Target, the tape measure chaperone: MAKFKIRIGGELPSFKLPVTFTCPDGKDATINMTVKHHSTDEMKEFYESEEKAPKGNVDFIRFMAEGWDLDEEFTDENISWLCSHYPSFVMALPQTYMAALAGHRAKV

Starting nanobody (numbered sequentially, not by an antibody scheme): QVQLVESGGGLVQPGGSLRLSCAASRSLSDFFSMGWYRQAPGKERESVASHYGRFFPIYADSVKGRFTISRDNAKNTVYLQMNSLKPEDTAVYYCTTIDYDDAVRSWGQGTQVTVSS

The predicted pose of the binder on its target:
Amino acid sequence: MAKFKIRIGGELPSFKLPVTFTCPDGKDATINMTVKHHSTDEMKEFYESEEKAPKGNVDFIRFMAEGWDLDEEFTDENISWLCSHYPSFVMALPQTYMAALAGHRAKV
Amino acid sequence: QVQLVESGGGLVQPGGSLRLSCAASRSLSDFFSMGWYRQAPGKERESVASHYGRFFPIYADSVKGRFTISRDNAKNTVYLQMNSLKPEDTAVYYCTTIDYDDAVRSWGQGTQVTVSS
Repeated sequence: MAKFKIRIGGELPSFKLPVTFTCPDGKDATINMTVKHHSTDEMKEFYESEEKAPKGNVDFIRFMAEGWDLDEEFTDENISWLCSHYPSFVMALPQTYMAALAGHRAKV
Repeated sequence: QVQLVESGGGLVQPGGSLRLSCAASRSLSDFFSMGWYRQAPGKERESVASHYGRFFPIYADSVKGRFTISRDNAKNTVYLQMNSLKPEDTAVYYCTTIDYDDAVRSWGQGTQVTVSS
């Protein structure tokens, strides 16, 4: 495996993020998301801007994520279905994502 | 660092309303997430409502349509309007934030809400 090398000003690759949440039956489930590497400024610009702020769950999810390991395709319809049936996922994703961006995930 | 101070809890009859307030010691624009968790006796703490950034609220299914989260940036205060209260809403309610810069979660001291006939 090639070592990761930081390049100032370069594009940042998406990365895998396991998101664990509690289902209605009380059991935990995990979806392995593919998430975008946003800067703090990009986060603030999106969430604090009236023009850009998410208008619904699909916008909210798509700003952070570009894929998942579910069998179903990462489409607006499937994202909406997931959010409406598993609101705990919608609450867990942003918290897990922010912790990952800040380096709070466990290291190897 | 942030200090979070909750107020507005109390005893109310089923069907009643309460408004919780959470005053933050810093500008609300510093926080990616501001919201409310609750913990009932013998249960785990659970998320109730969260405001992501300035414009995007998310609610737990158990409170949708009954609770409304809002913020007043001029007062550095987040509110939880709780309507149509039920005995199962009885809990200590905690204000919580996540800072954009370091993702540090902070908690308030909690305020008791009791819904009982």

All structures and outcomes here come from computed predictions, and no affinity was measured.

The first design was F32T+G53F. In CDR1, the binder's Phe32 lay against target Met43, Tyr47, Pro94 and Met98, while Gly53 in CDR2 only grazed target Tyr47 and Glu48. This was a far poorer predicted binder than the starting nanobody, which remained the current lead. No reliable binding mode emerged. Threonine may have underfilled a hydrophobic patch, or the new ring may have crowded the target.

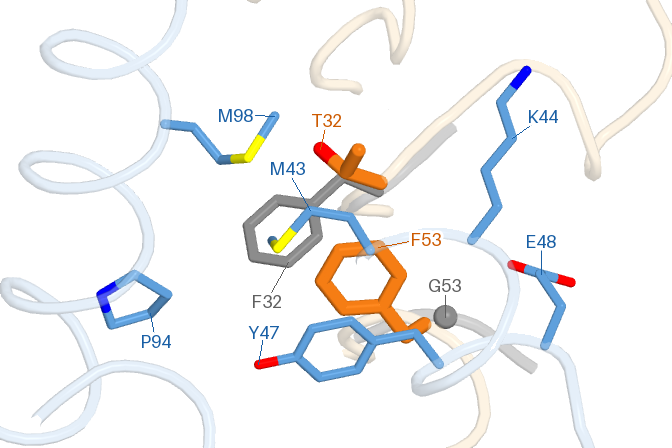
F32T+G53F laid onto the earlier pose, with old side chains gray, new ones orange and target residues, including Met43, Tyr47, Glu48 and Met98, blue. Only one of the repeated predictions is pictured each time, with dashes for its possible hydrogen bonds; the text follows the consensus of the predictions, so the two can differ.

Y52L+Y100F changed two binder tyrosines. Tyr52 in CDR2 touched target Tyr47, Phe60 and Pro94, and Tyr100 in CDR3 met target Met43, Lys44 and Glu48, hydrogen bonding to the last. The result was a much poorer predicted binder and was dropped. It could not be placed confidently, perhaps for lack of the ring at 52, the hydroxyl at 100, or both.

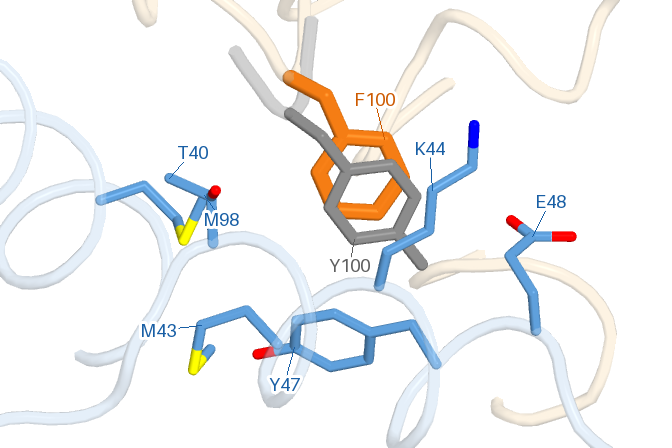
Y100F beside target Met43, Lys44 and Glu48.

Y52F+I58V altered the same Tyr52 along with CDR2's Ile58, which contacted target Phe60, Val90 and Met91. This gave a better predicted binder, which became the current lead. Phe52 left target Tyr47 and sat against Phe60, Met91, Pro94 and Gln95. Val58 kept target Val90 and Met91, and binder Ser50 also reached Met91. Removing the hydroxyl may have let the ring settle into this largely nonpolar surface, though neither change was tested alone.

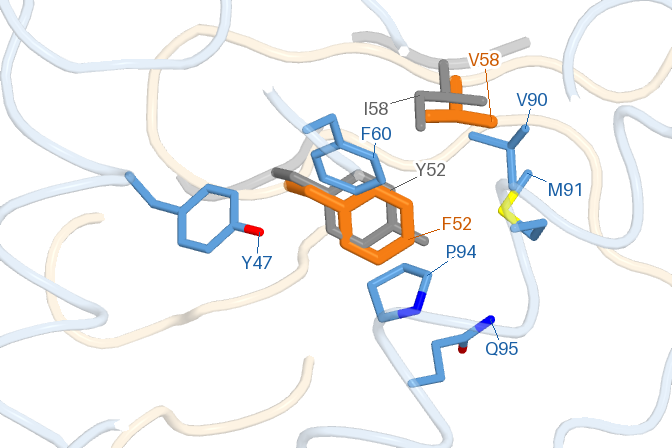
Y52F+I58V with target Tyr47, Phe60, Val90, Met91, Pro94 and Gln95.

Next came F32L+F56I. Binder Phe32 still occupied its patch around target Met43 and Met98, and Phe56 in CDR2 lay along target Pro54, Gly56, Asn57 and Phe60. The pair made a far poorer predicted binder and was discarded. No dependable complex was modelled. Both replacements were hydrophobic, which suggests that at least one site needed the size or flat shape of a ring.

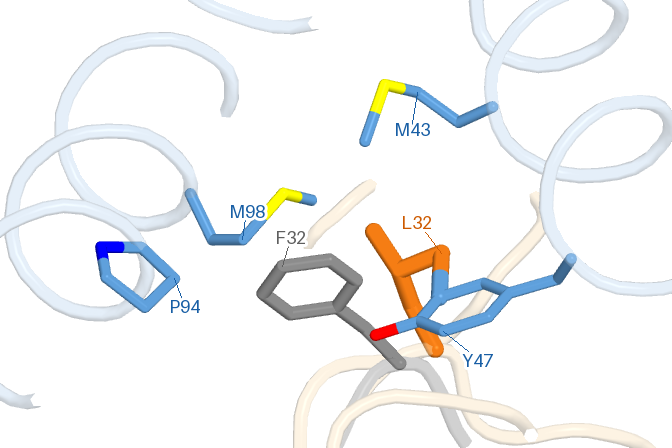
F32L among target Met43, Tyr47, Pro94 and Met98.

A103F enlarged a CDR3 alanine that touched target Met98. It was a much poorer predicted binder, so the current lead stood. Phe103 reached target Thr40, Met98, Leu101 and Ala102, but contacts shifted elsewhere: binder Ser50 lost target Met91, and binder Phe55 traded target Ser49 and Glu50 for Pro54 and Gly56. Accommodating the ring may have displaced the rest of this binder.

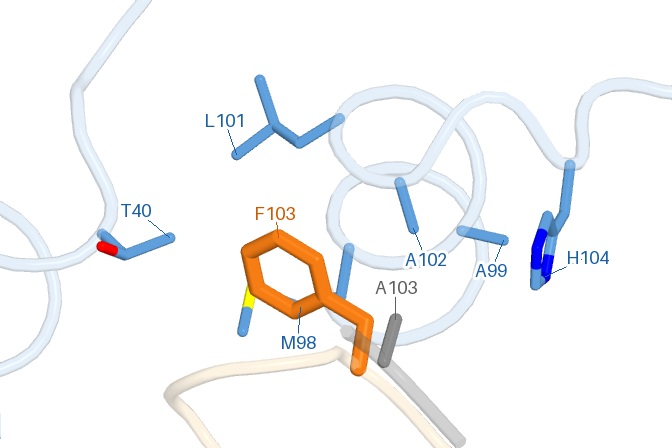
A103F near target Thr40, Met98, Leu101 and Ala102.

S33E replaced a CDR1 serine that had no consistent target contact. A better predicted binder resulted, and the change joined Y52F+I58V in the current lead. Glu33 lay against target Gln95 and hydrogen bonded to it, while binder Ile98 and Arg105 lost their contacts there. Binder Asp30 gained a salt bridge to target Lys44, although binder Asp101 approached the like-charged target Asp41. The longer side chain probably helped by reaching an amide that serine could not.

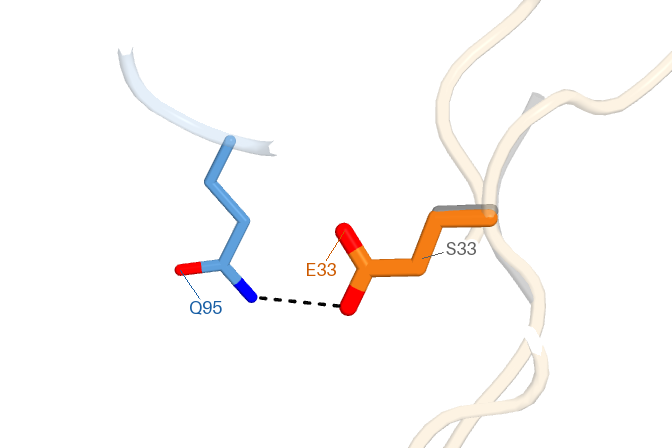
S33E beside target Gln95.

A103F+V104E changed adjacent CDR3 residues, with Ala103 resting on target Met98 and Val104 just brushing target His104. This design was a better predicted binder and took over as the current lead. Phe103 contacted target Thr40, Met43, Met98, Leu101 and Ala102, and Glu104 hydrogen bonded to His104. Binder Phe32 also gained target Phe60, and binder Ser47 bonded to target Gln95. Since A103F had hurt earlier, the ring apparently depended on Glu104, Glu33 or both.

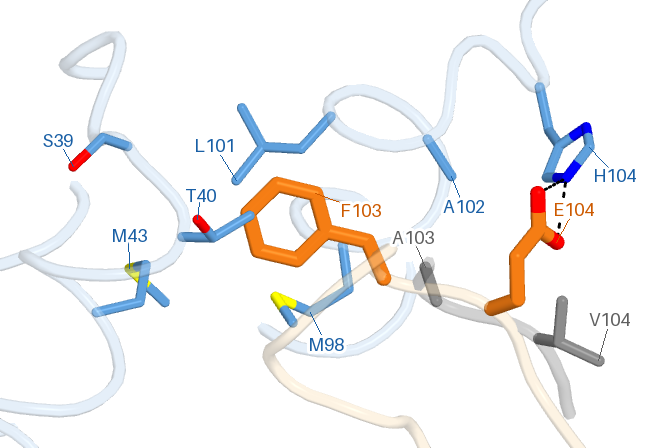
A103F+V104E with target Thr40, Met43, Met98, Leu101, Ala102 and His104.

V58A+F103G trimmed binder Val58, which touched target Val90 and Met91, and removed the Phe103 ring from the patch around target Met98. The outcome was a poorer predicted binder, and neither change was kept. Ala58 held only Met91, and Gly103 scarcely reached the target. Less buried nonpolar surface was the likely cost.

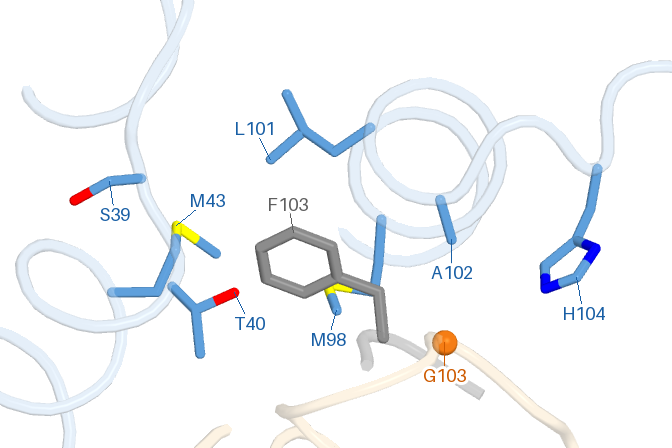
F103G, from V58A+F103G, near target Thr40, Met98, Ala102 and His104.

F103G alone took the same ring away from target Thr40, Met43, Met98, Leu101 and Ala102. It too was a poorer predicted binder than the current lead. Gly103 made a backbone hydrogen bond to target His104, which evidently did not replace the lost packing. This single change indicated that the ring was useful in this background.

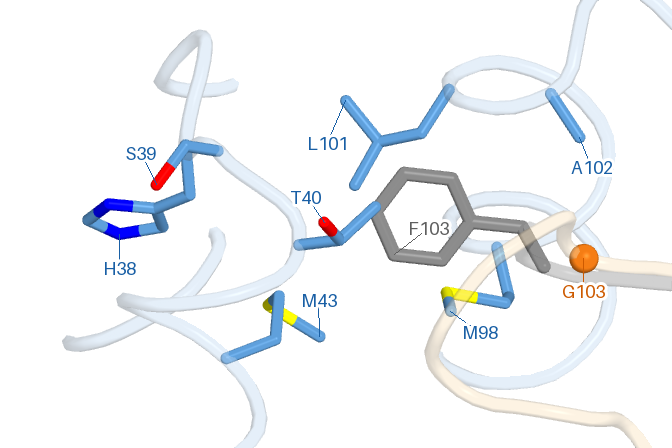
F103G alone, near target Thr40, Met43, Met98 and Leu101.

F55H changed a CDR2 ring lying along the target loop at Glu50, Ala53 and Lys55. It was a comparable predicted binder, and the current lead kept Phe55. His55 retained target Ala53 and Lys55 but not Glu50. This fairly polar loop seemed to accept either ring.

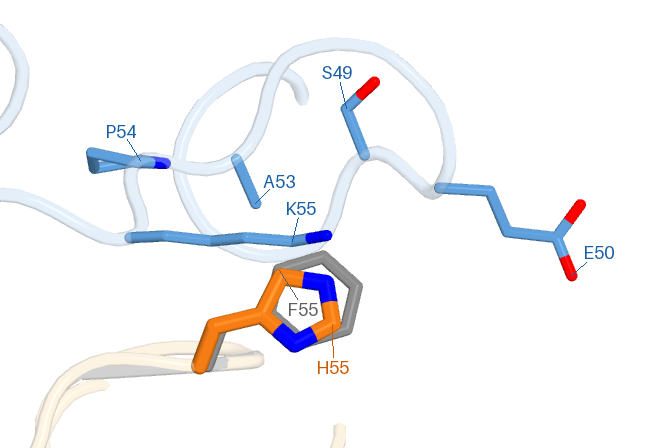
F55H beside target Glu50, Ala53 and Lys55.

F32S+F103W shrank one binder phenylalanine and enlarged another. Both touched target Met43 and Met98, with Phe32 also reaching Tyr47, Phe60 and Pro94. Together they produced a far poorer predicted binder, which was set aside. Ser32 kept only target Tyr47, while Trp103 lay on target Ser39, Thr40, Leu101 and Ala102. Neither position now covered the two methionines, a plausible reason for the drop.

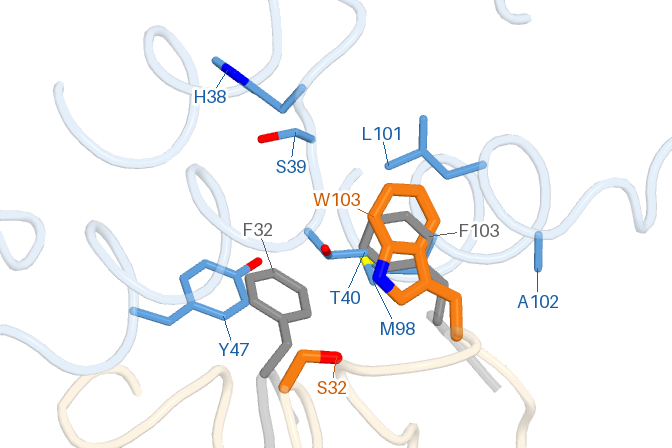
F32S+F103W with target Ser39, Thr40, Tyr47, Met98, Leu101 and Ala102.

F52N put a small amide where the binder's ring met target Phe60, Met91, Pro94 and Gln95. Against the current lead, it was a much poorer predicted binder. No convincing pose was found. Asparagine probably could neither fill this hydrophobic site nor satisfy its own polar groups there.

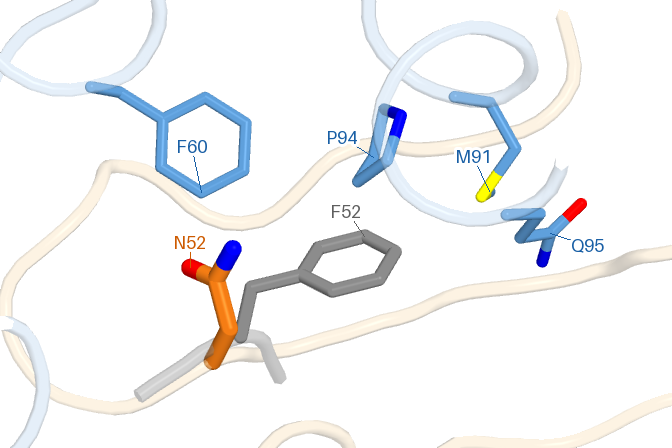
F52N laid onto the earlier pose, with target Phe60, Met91, Pro94 and Gln95.

F52A+F103R replaced the binder rings facing target Phe60 and Met91 at one site and Met43 and Met98 at the other. This was also a far poorer predicted binder, and the current lead stayed. Its placement was too uncertain to assign contacts. A cavity at 52 or a charge on the nonpolar patch at 103 could each have contributed.

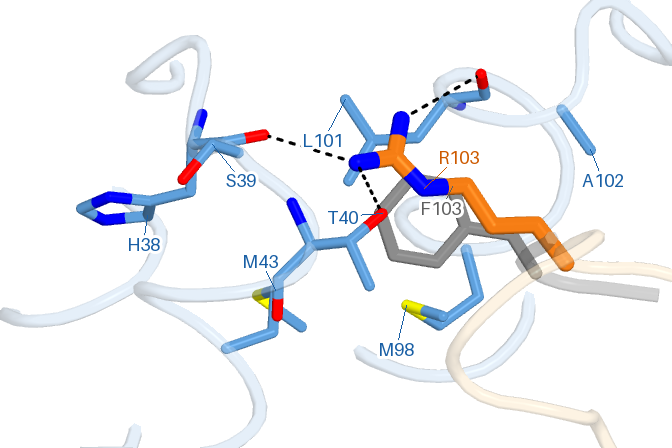
F103R near target Thr40, Met43, Met98 and Leu101.

In S29P+F103T, CDR1's Ser29 had touched target Glu48, and Phe103 had spanned the target from Thr40 to Ala102. The design came out a much poorer predicted binder and was not kept. Pro29 made only glancing contact, while Thr103 touched target Ala102 and hydrogen bonded to His104. Lost ring packing probably mattered, and proline may also have strained CDR1.

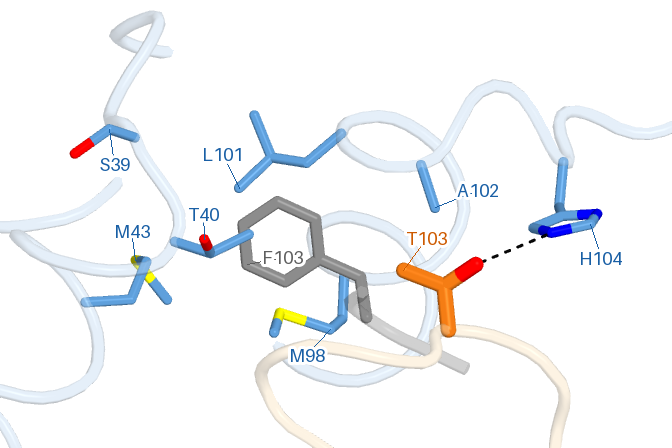
F103T near target Thr40, Met98, Ala102 and His104.

G53A+Y59W enlarged two CDR2 residues with marginal contacts, Gly53 near target Tyr47 and Glu48 and Tyr59 near target Met91. It was a poorer predicted binder, leaving the current lead in place. Ala53 pressed against target Tyr47, Trp59 remained peripheral, and binder Arg54 altered its hydrogen bonding to target Glu48. These contacts did not clearly explain the loss.

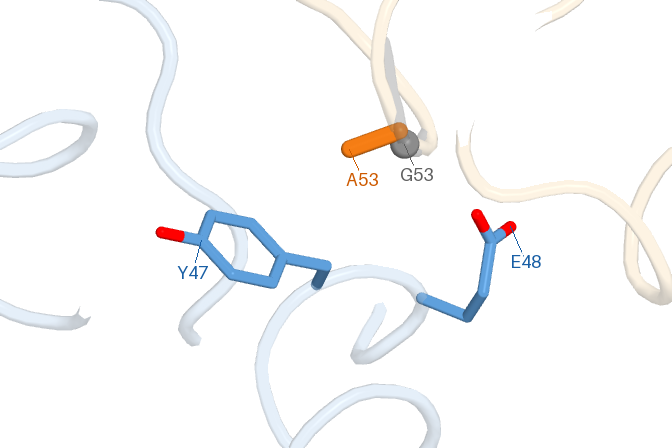
G53A beside target Tyr47 and Glu48.

Y59S+Y100P changed that peripheral Tyr59 and binder Tyr100, which lay against target Met43, Lys44, Tyr47 and Glu48 and hydrogen bonded to Glu48. A far poorer predicted binder followed and was dropped. Pro100 touched only target Lys44, Ser59 stayed marginal, and binder Asp30 lost its salt bridge. Losing Tyr100 and constraining the CDR3 backbone seemed the likeliest causes, though the changes were not separated.

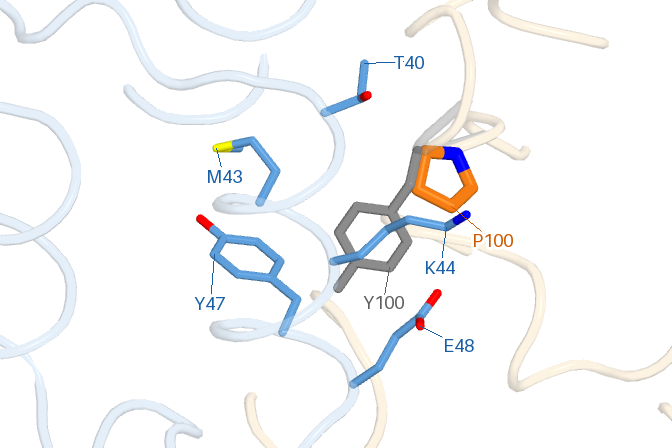
Y100P with target Met43, Lys44, Tyr47 and Glu48.

The best design overall carried S33E+Y52F+I58V+A103F+V104E. It had a confidently modelled interface and was a far better predicted binder than the start.

Its sequence: QVQLVESGGGLVQPGGSLRLSCAASRSLSDFFEMGWYRQAPGKERESVASHFGRFFPVYADSVKGRFTISRDNAKNTVYLQMNSLKPEDTAVYYCTTIDYDDFERSWGQGTQVTVSS

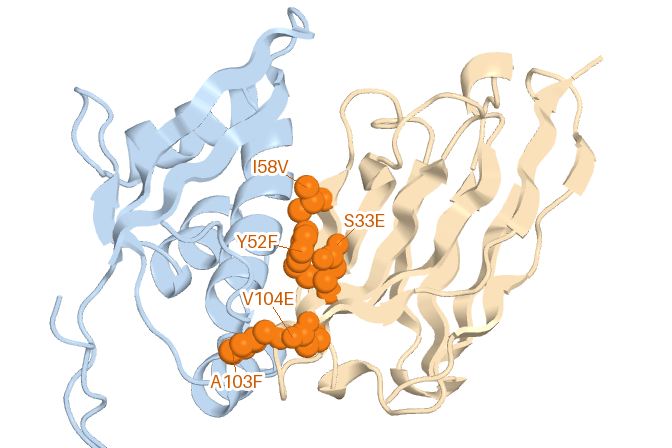
The whole final complex, with the target pale blue, the binder pale orange and side chains that differ from the start as orange spheres.

For this target, the predictions favored aromatic rings over the hydrophobic helical surface. Binder Phe32 covered target Met43, Tyr47, Phe60, Pro94 and Met98, while binder Phe52, Phe56 and Val58 shared the area around target Phe60, Val90 and Met91. Binder Tyr100 combined packing with a hydrogen bond to target Glu48. Binder Phe103 extended the coverage to target Leu101 and Ala102, but was favored only with Glu33 and Glu104 present.

Around that core, the predictions favored matched polar partners: binder Glu33, Tyr37 and Ser47 for target Gln95, binder Glu104 for target His104, and salt bridges from binder Asp30, Arg54 and Arg71 to target Lys44, Glu50 and Glu48, respectively. Binder position 55 tolerated histidine.

The predictions disfavored designs that removed the ring at binder position 32, 52, 56, 100 or 103, or that enlarged Gly53. Single changes supported this only at 52 and 103, so the other warnings rest on pairs. Extra contacts at one residue were no guarantee of better predicted binding when the rest of the interface shifted.